# Antibody Fv variants against a DNA polymerase III gamma/tau domain protein

The target was a bacterial DNA polymerase III subunit gamma/tau C-terminal domain-containing protein.

Target sequence: MPADIPALPAQDPDTLTAPQSFRDIAEMFREKQEMLLYSQLYNFMVPVSFAAGKIDIWLDPAGDSSAPGTIKKHLSDWTKTNWIISLVPENRKTAEMKTLADEDREAQQQKLANAANHPIVKDVLARFPGARLSTIRDIAKQN

Starting Fv, numbered sequentially along each chain: VH: EVKLVESGGDLVKPGGSLKLSCAASGFTFSSYLMSWVRQTPDKRLEWVATIVSDGSRTYYPDSVKGRFTISRDNAKNTLYLQIDSLKSEDTAIYFCARLEKPSLEDYWGQGTSVTVSS VL: DIVMTQSPATLSVTPGDRVSLSCRASQTVFPDLHWYQQKSHESPRLLIKFISFRESGIPSRFSGSGSGSDFTLSINSVEPEDVGVYYCQNGPRATSTFGGGTKLEIK

Predicted complex (target, then binder):
Amino acid sequence: MPADIPALPAQDPDTLTAPQSFRDIAEMFREKQEMLLYSQLYNFMVPVSFAAGKIDIWLDPAGDSSAPGTIKKHLSDWTKTNWIISLVPENRKTAEMKTLADEDREAQQQKLANAANHPIVKDVLARFPGARLSTIRDIAKQN
Amino acid sequence: EVKLVESGGDLVKPGGSLKLSCAASGFTFSSYLMSWVRQTPDKRLEWVATIVSDGSRTYYPDSVKGRFTISRDNAKNTLYLQIDSLKSEDTAIYFCARLEKPSLEDYWGQGTSVTVSS
Amino acid sequence: DIVMTQSPATLSVTPGDRVSLSCRASQTVFPDLHWYQQKSHESPRLLIKFISFRESGIPSRFSGSGSGSDFTLSINSVEPEDVGVYYCQNGPRATSTFGGGTKLEIK
């Protein structure tokens, strides 16, 4: 992509802090120190669709079934907008749809894989068969 | 007050089977995820099973998957752990625990001792 | 799989001391980091949840802090009844991993 989506002009801080993504919603709960609900959003909820004022989510069965209602109440109060949170069955979830926690773990795993395959690291090992492991580890850690 | 009482621990031979029970009271059992956590002789804590409130999903670490079966009877307020193909490394105190929504064990029983020895 | 590393393994202190117990995770676990206390011949007891929130009935001398993968349990004035083993734990998605524990003892 990605096309850059223009930010809305700032008008009223409370009004213009309306979340633009499911991750923005989770961050609002973190900033308000609602850590139990943040953990529910982060670890147990898969956004199937997102629009302003409406979210369809699949809730992992290990999640708290009362959390969506409490989240709706807080989110609506904070944004001064009536939000709708709908639970959808698991068959609406595709393999590309993940929790925020899974997205972050996969992104971290991809960064580590890219660092291990870095041409400089491979070049050092090929050119210097006796190269010190500490030197190679230091190069990999810098990425 | 929340009360969890484990039973069924015993001295057993390798390859045997054992069924542990945990009687729950003082809370709405059917509303909580439940787990089993064991403490090995070196005092390490090792989670071995979790079951969701309606029993529809279970979770195990790879070290016990296929040998351990967690189950619950919500009408009897009882949690179970079936342990098959017992190994010496299964020697531990087994604790029943209630999960506070659903990532942490907020109440623990006193434990039941399982010893696997020839 | 997540590895939770606690240090030190044993901490010997005098009553009144301020102490810090360390827990390091092999990957980020924020905010799902919790602390348990186990006294001799007892089962573990939840002490601190979500890094810094004390469970009901836990004295205010206990506090938790940290972020990402590095966390600390602090006791600002150790009392004799605090003797025991302290475990950190991460357990999102109905799974659980415990650290190896730190034994707190009085000199």
């Amino acid at each position: 992509m990605p096309a850059d989506i223009p930010a809305l002009p700032a008008q009223d801080p409370d009004t213009l802090t309306a979340p633009q993504s499911f991750r923005d919603i989770a961050e609002m709960f973190r900033e308000k120190q609602e850590m139990l609900l943040y953990s529910q959003l982060y670890n147990f909820m898969v956004p199937v669709s997102f629009a302003a004022g409406k979210i369809d989510i699949w809730l992992d069965p290990a999640g708290d079934s009362s959390a969506p209602g409490t989240i709706k109440k807080h989110l609506s109060d904070w944004t001064k907008t009536n939000w709708i949170i709908s639970l959808v069955p698991e068959n609406r979830k595709t393999a590309e749809m993940k929790t925020l926690a899974d997205e972050d773990r996969e992104a971290q795993q991809q960064k580590l894989a890219n660092a291990a395959n870095h041409p400089i690291v491979k070049d050092v090992l090929a050119r210097f068969p006796g190269a010190r492991l500490s030197t190679i580890r230091d190069i990999a850690k810098q990425n | 007050e929340v009360k969890l009482v484990e039973s069924g621990g015993d001295l057993v031979k390798p390859g045997g089977s054992l069924k542990l029970s945990c009687a729950a009271s003082g809370f709405t059992f059917s509303s909580y995820l439940m787990s089993w956590v064991r403490q090995t002789p070196d005092k390490r804590l090792e989670w071995v099973a979790t079951i969701v409130s309606d029993g529809s999903r279970t979770y195990y670490p790879d070290s016990v998957k296929g040998r351990f079966t967690i189950s619950r009877d919500n009408a009897k307020n009882t949690l179970y752990l079936q342990i098959d193909s017992l190994k010496s490394e299964d020697t531990a105190i087994y604790f029943c625990a209630r999960l506070e929504k659903p990532s942490l064990e907020d109440y623990w029983g006193q434990g039941t001792s399982v010893t696997v020895s020839s | 799989d997540i590895v939770m590393t606690q240090s030190p393994a044993t901490l010997s202190v005098t009553p009144g001391d301020r102490v810090s117990l360390s827990c390091r995770a092999s990957q980020t676990v924020f905010p799902d980091l919790h602390w348990y206390q186990q006294k001799s011949h007892e089962s573990p007891r939840l002490l601190i949840k979500f890094i810094s929130f004390r469970e009901s009935g836990i004295p205010s001398r206990f506090s938790g802090s940290g972020s990402g993968s590095d966390f600390t349990l602090s006791i600002n004035s150790v009392e004799p009844e605090d003797v025991g083993v302290y475990y950190c734990q991460n357990g999102p998605r109905a799974t659980s991993t415990f650290g190896g524990g730190t034994k707190l003892e009085i000199k």

All structures and binding effects described here were predicted computationally, not measured.

## Light-chain Pro31Ile

Light-chain Pro31, in CDR-L1, rested against target helix residues Met35 and Tyr38. Modeling suggested that, upon mutation to isoleucine, the Fv gained substantial affinity, and this design became the parent sequence.

Ile31 contacted target Tyr38, Ser39 and Tyr42, while light-chain Phe30 shifted from target Arg30 and Met35 to Tyr42 and Asp104. A better fit along the helix probably outweighed the lost hydrogen bond between light-chain Asp32 and target Ser39.

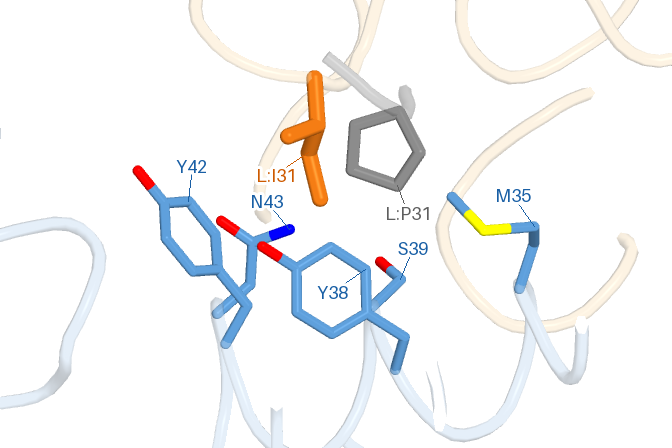
Light-chain Pro31Ile, with the old side chain gray, the new one orange, and target residues including Tyr38, Ser39 and Tyr42 blue. Here and below, any dashes link polar atoms that lie close in one sampled model; a bond that most other predictions lack is treated as absent in the text.

## Heavy-chain Tyr59Phe/Lys101Gly

Heavy-chain Tyr59 (CDR-H2) grazed target Asp60 and Ala62, and Lys101 (CDR-H3) formed a salt bridge with target Asp64. Against the parent sequence, this variant lost on predicted affinity.

Phe59 made no stable contact, and Gly101 only brushed target Leu36 and Gln40. Losing the salt bridge without compensation was a plausible cause.

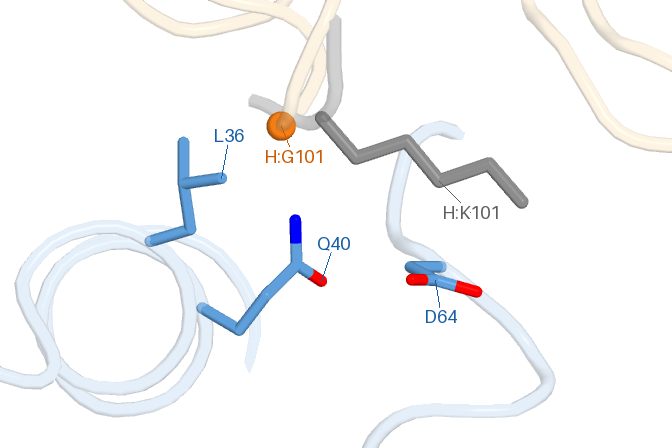
Heavy-chain Lys101Gly with target Leu36, Gln40 and Asp64.

## Heavy-chain Ser53Lys/Lys101Gln

Heavy-chain Ser53 (CDR-H2) had no consistent partner, whereas Lys101 paired with target Asp64. The design was predicted to bind more tightly than the parent sequence, and both mutations were carried forward.

Lys53 took over the salt bridge, while Gln101 hydrogen-bonded to target Ser39, Gln40 and the Leu36 backbone. Together, they apparently added polar contacts on the helix while keeping the acidic loop engaged.

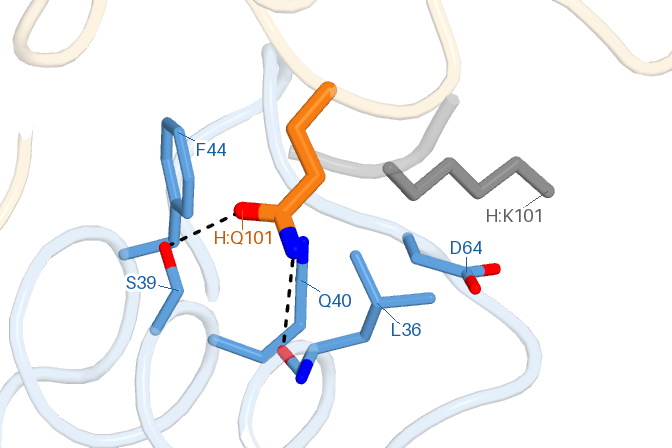
Heavy-chain Lys101Gln with target Leu36, Ser39, Gln40 and Asp64.

## Heavy-chain Gln101Tyr/light-chain Phe53Leu

Heavy-chain Gln101 bonded to target Leu36, Ser39 and Gln40, and light-chain Phe53 (CDR-L2) lay against target Gln33 and Met35. Modeling suggested that the mutations sharply reduced affinity.

Tyr101 contacted target Ser39, Asn43 and Phe44, and Leu53 retained only Met35. The tyrosine ring probably could not reproduce glutamine's hydrogen bonding, although reduced light-chain packing may have contributed.

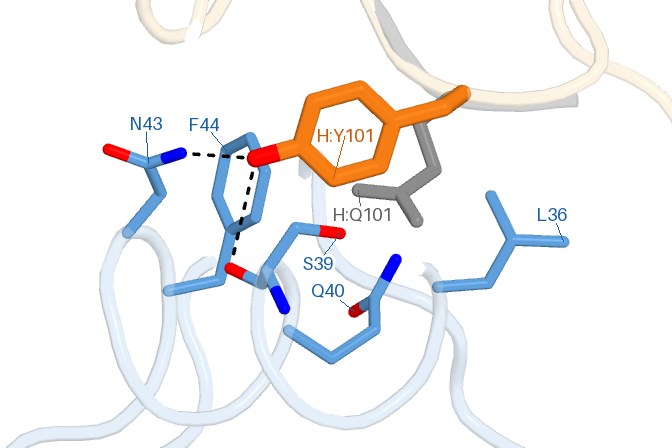
Heavy-chain Gln101Tyr with target Leu36, Ser39, Asn43 and Phe44.

## Light-chain Phe30Asp/Asp32Leu

Light-chain Phe30 touched target Tyr42, Asp104 and Arg105, and light-chain Asp32 hydrogen-bonded to target Asn43. The variant trailed the parent sequence in computed affinity.

Asp30 kept only the Tyr42 contact, and Leu32 touched Asn43 without bonding to it. Light-chain Thr28 also lost contact with target Gln108. The missing hydrogen bonds may explain the decline.

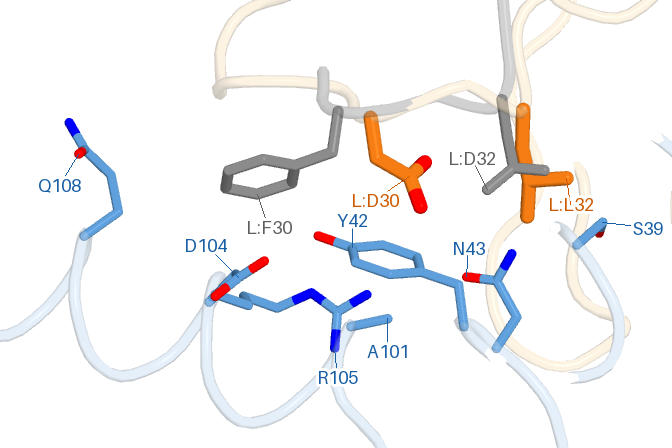
Light-chain Phe30Asp/Asp32Leu with target Tyr42, Asn43, Asp104 and Arg105.

## Heavy-chain Leu104Ile/light-chain Ile31Arg

Heavy-chain Leu104 (CDR-H3) skimmed target Leu36, while light-chain Ile31 sat against target Tyr38, Ser39 and Tyr42. Binding was predicted to be looser than for the parent sequence.

Ile104 remained peripheral. Arg31 left Ser39 and Tyr42 and approached target Arg30, suggesting both poorer packing and charge repulsion.

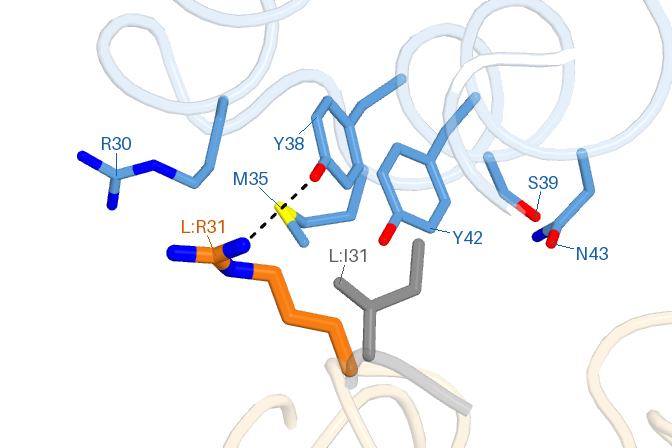
Light-chain Ile31Arg with target Arg30, Tyr38, Ser39 and Tyr42.

## Heavy-chain Gln101Phe/light-chain Phe30Leu

Heavy-chain Gln101 hydrogen-bonded to the target helix, and light-chain Phe30 contacted target Tyr42, Asp104 and Arg105. Modeling indicated a large loss of affinity upon their mutation.

Leu30 preserved those contacts, but Phe101 lay against target Ser39, Gln40 and Phe44 without hydrogen bonds, probably the main penalty. Light-chain Arg93 also lost its salt bridge to target Asp102.

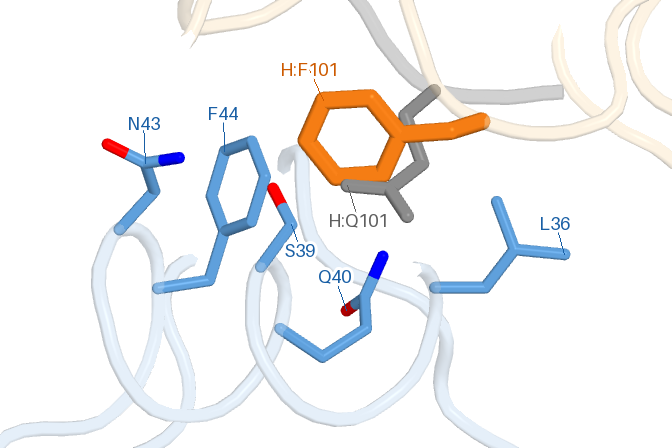
Heavy-chain Gln101Phe with target Ser39, Gln40 and Phe44.

## Heavy-chain Arg57Lys/light-chain Ile31Phe/Asp32Asn

Heavy-chain Arg57 (CDR-H2) touched target Pro61. Light-chain Ile31 contacted target Tyr38, Ser39 and Tyr42, and neighboring Asp32 bonded to target Asn43. Against the parent sequence, the variant lost on predicted affinity.

Lys57 and Phe31 kept the old contacts, with Phe31 adding target Met35, but Asn32 only grazed target Ser39 and Asn43. Loss of the aspartate's hydrogen bond was a likely contributor.

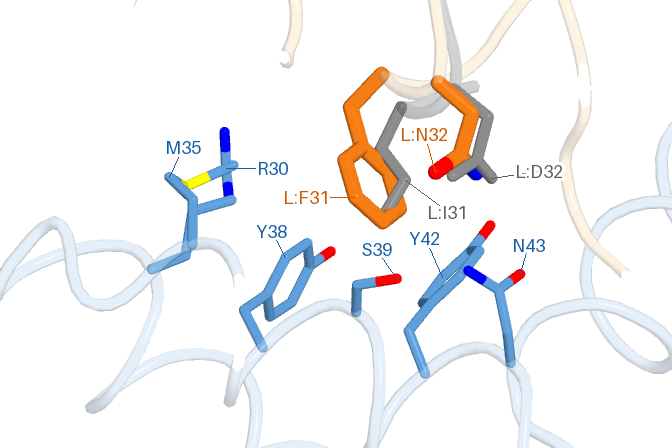
Light-chain Ile31Phe/Asp32Asn with target Met35, Tyr38, Tyr42 and Asn43.

## Heavy-chain Lys53Gln/Pro102Leu/light-chain Ile31Phe

Heavy-chain Lys53 paired with target Asp64, heavy-chain Pro102 (CDR-H3) touched target Phe44, and light-chain Ile31 lay along the helix. This design was expected to bind far more loosely than the parent sequence.

The complex could not be modeled reliably, so no new contacts were available to explain the result.

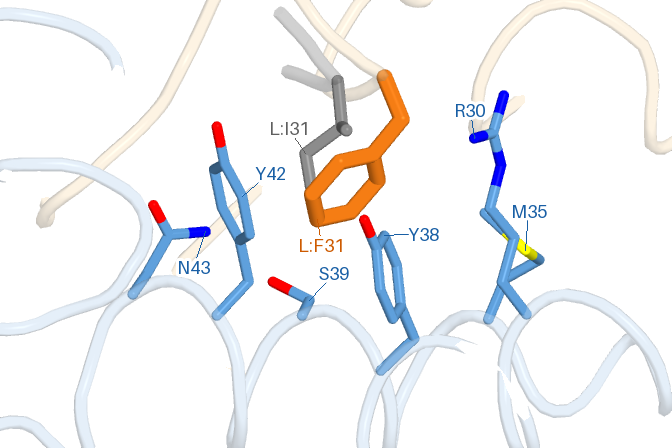
Light-chain Ile31Phe with target Tyr38, Ser39 and Tyr42.

## Heavy-chain Glu100Leu/light-chain Phe30Gly/Ile31Phe

Heavy-chain Glu100 (CDR-H3) contacted target Leu36, while light-chain Phe30 and Ile31 met at target Tyr42. Modeling suggested that the mutated Fv retained about the same affinity, and the parent sequence was kept.

Leu100 and Gly30 made only marginal contacts, and Phe31 turned toward target Arg30, Met35 and Tyr38. Light-chain Asp32 regained its hydrogen bond to target Ser39, perhaps offsetting the lost packing.

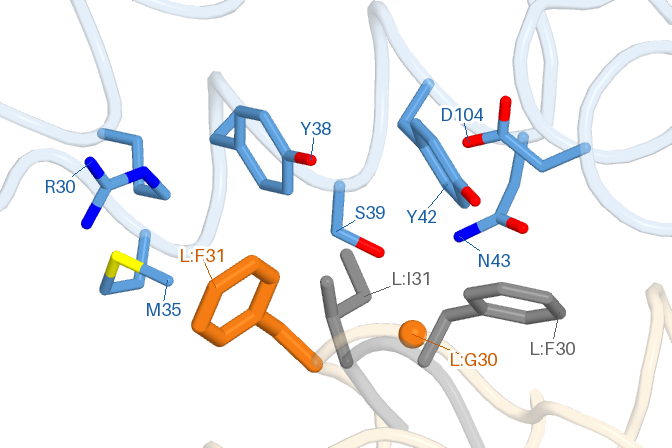
Light-chain Phe30Gly/Ile31Phe with target Arg30, Met35, Tyr38 and Tyr42.

## Heavy-chain Glu100Tyr/Gln101Asn

Heavy-chain Glu100 and Gln101 both touched target Leu36, and Gln101 bonded to its backbone and to target Ser39 and Gln40. The variant fell far behind the parent sequence in computed affinity.

Both new residues still touched Leu36, but Asn101 hydrogen-bonded only to Ser39. The shorter amide, the bulky tyrosine or both may have been responsible.

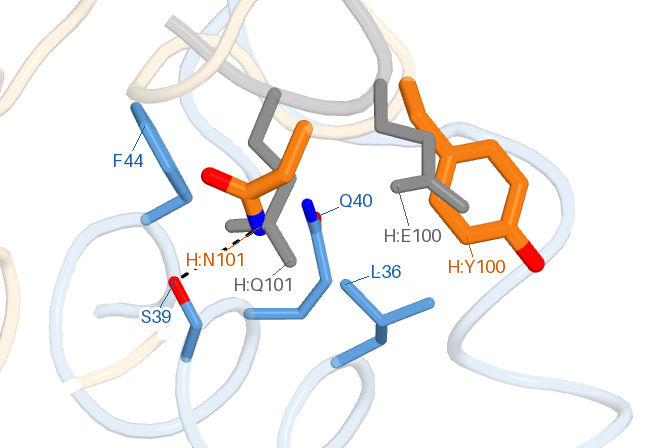
Heavy-chain Glu100Tyr/Gln101Asn with target Leu36, Ser39 and Gln40.

## Heavy-chain Gln101Phe/Pro102Trp/light-chain Arg93Lys

Heavy-chain Gln101 bonded to the helix, while heavy-chain Pro102 and light-chain Arg93 (CDR-L3) contacted target Phe44. Arg93 also paired with target Asp102. Predicted binding was much looser than for the parent sequence.

Trp102 touched target Phe44 and Ala62, and Lys93 paired with target Asp60 instead. Phe101 again lacked hydrogen bonds, a probable cost, although no mutation was isolated.

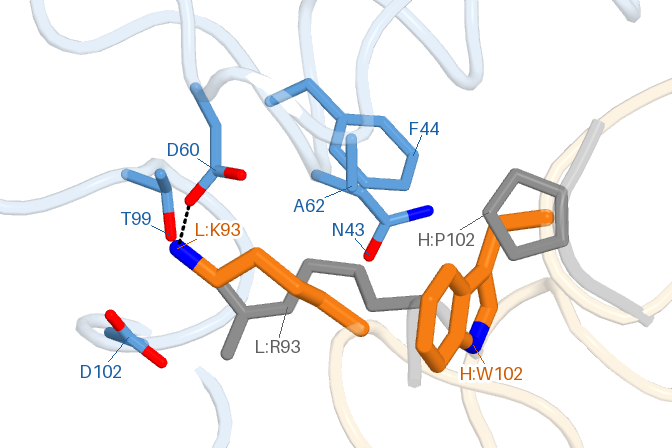
Heavy-chain Pro102Trp/light-chain Arg93Lys with target Phe44, Asp60, Ala62 and Asp102.

## Heavy-chain Glu100Tyr

Heavy-chain Glu100, which rested on target Leu36, was mutated alone. Modeling suggested that the Fv lost considerable affinity.

Tyr100 still touched Leu36, but heavy-chain Lys53 lost its bridge to target Asp64, and light-chain Phe30 lost target Arg105. The ring may have altered how the Fv was seated. This mutation could therefore account for much of the Glu100Tyr/Gln101Asn result.

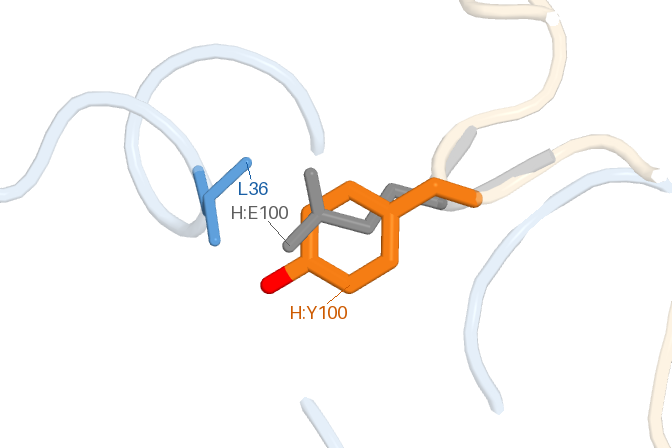
Heavy-chain Glu100Tyr with target Leu36.

## Heavy-chain Val52Phe/Pro102Tyr

Heavy-chain Val52 (CDR-H2) and Pro102 contacted target Ala62 and Phe44, respectively. Against the parent sequence, the variant lost heavily on predicted affinity.

Phe52 added target Pro61, and Tyr102 packed broadly and bonded to the backbone of target Gly63 and Asp64. However, heavy-chain Gln101 lost its bond to target Ser39, and light-chain Arg93 its bridge to target Asp102. The added bulk probably displaced more valuable interactions.

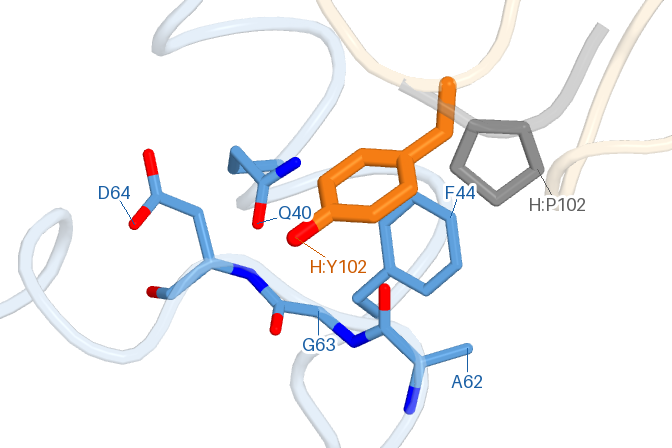
Heavy-chain Pro102Tyr with target Gln40, Phe44, Gly63 and Asp64.

## Heavy-chain Arg57Phe/Glu100Leu/light-chain Thr28Leu

Heavy-chain Arg57 and Glu100 touched target Pro61 and Leu36, respectively, and light-chain Thr28 (CDR-L1) hydrogen-bonded to target Gln108. The design was predicted to bind more tightly than the parent sequence and replaced it.

Each new side chain kept the same partner, although Leu28 gave up the hydrogen bond. Hydrophobic residues may better suit nonpolar Pro61 and Leu36, but the contacts did not single out a cause.

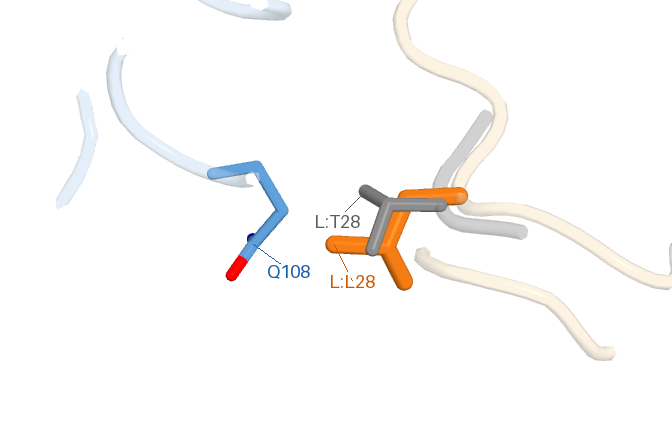
Light-chain Thr28Leu with target Gln108.

## Final design and target preferences

The best design carried heavy-chain Ser53Lys/Arg57Phe/Glu100Leu/Lys101Gln and light-chain Thr28Leu/Pro31Ile. Its interface was modeled with confidence, and its predicted binding far surpassed that of the starting Fv.

Final sequence: VH: EVKLVESGGDLVKPGGSLKLSCAASGFTFSSYLMSWVRQTPDKRLEWVATIVKDGSFTYYPDSVKGRFTISRDNAKNTLYLQIDSLKSEDTAIYFCARLLQPSLEDYWGQGTSVTVSS VL: DIVMTQSPATLSVTPGDRVSLSCRASQLVFIDLHWYQQKSHESPRLLIKFISFRESGIPSRFSGSGSGSDFTLSINSVEPEDVGVYYCQNGPRATSTFGGGTKLEIK

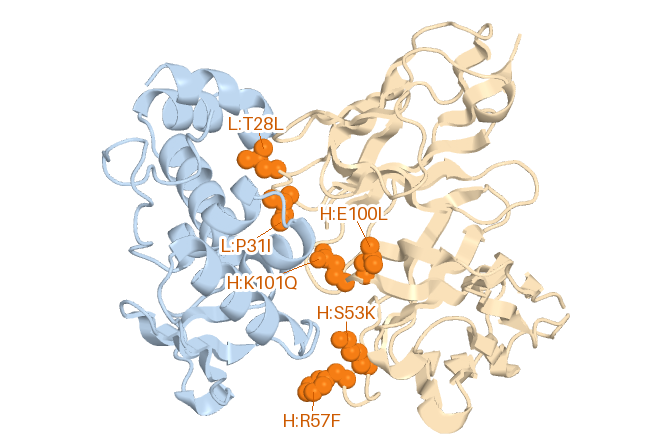
The final complex, with the target pale blue, the Fv pale orange and the mutated side chains as orange spheres.

Along the target helix spanning Met35 to Phe44, the predictions favored branched, nonpolar isoleucine at light-chain 31, aspartate at light-chain 32 to bond with target Asn43, and glutamine at heavy-chain 101, whose bond to target Ser39 persisted in the final model. Light-chain Phe50 and Phe53 covered the area around target Met35.

Elsewhere, they favored positive charges facing target aspartates: heavy-chain Lys53 at Asp64, and light-chain Arg93 at Asp60 and Asp102. Hydrophobic residues at heavy-chain 57 and 100 and light-chain 28 were favored as a set.

The clearest residue to avoid was tyrosine at heavy-chain 100. Aromatic rings at heavy-chain 101, larger replacements for heavy-chain Pro102, arginine at light-chain 31 and loss of light-chain Asp32 were also disfavored, although each was modeled only alongside other mutations.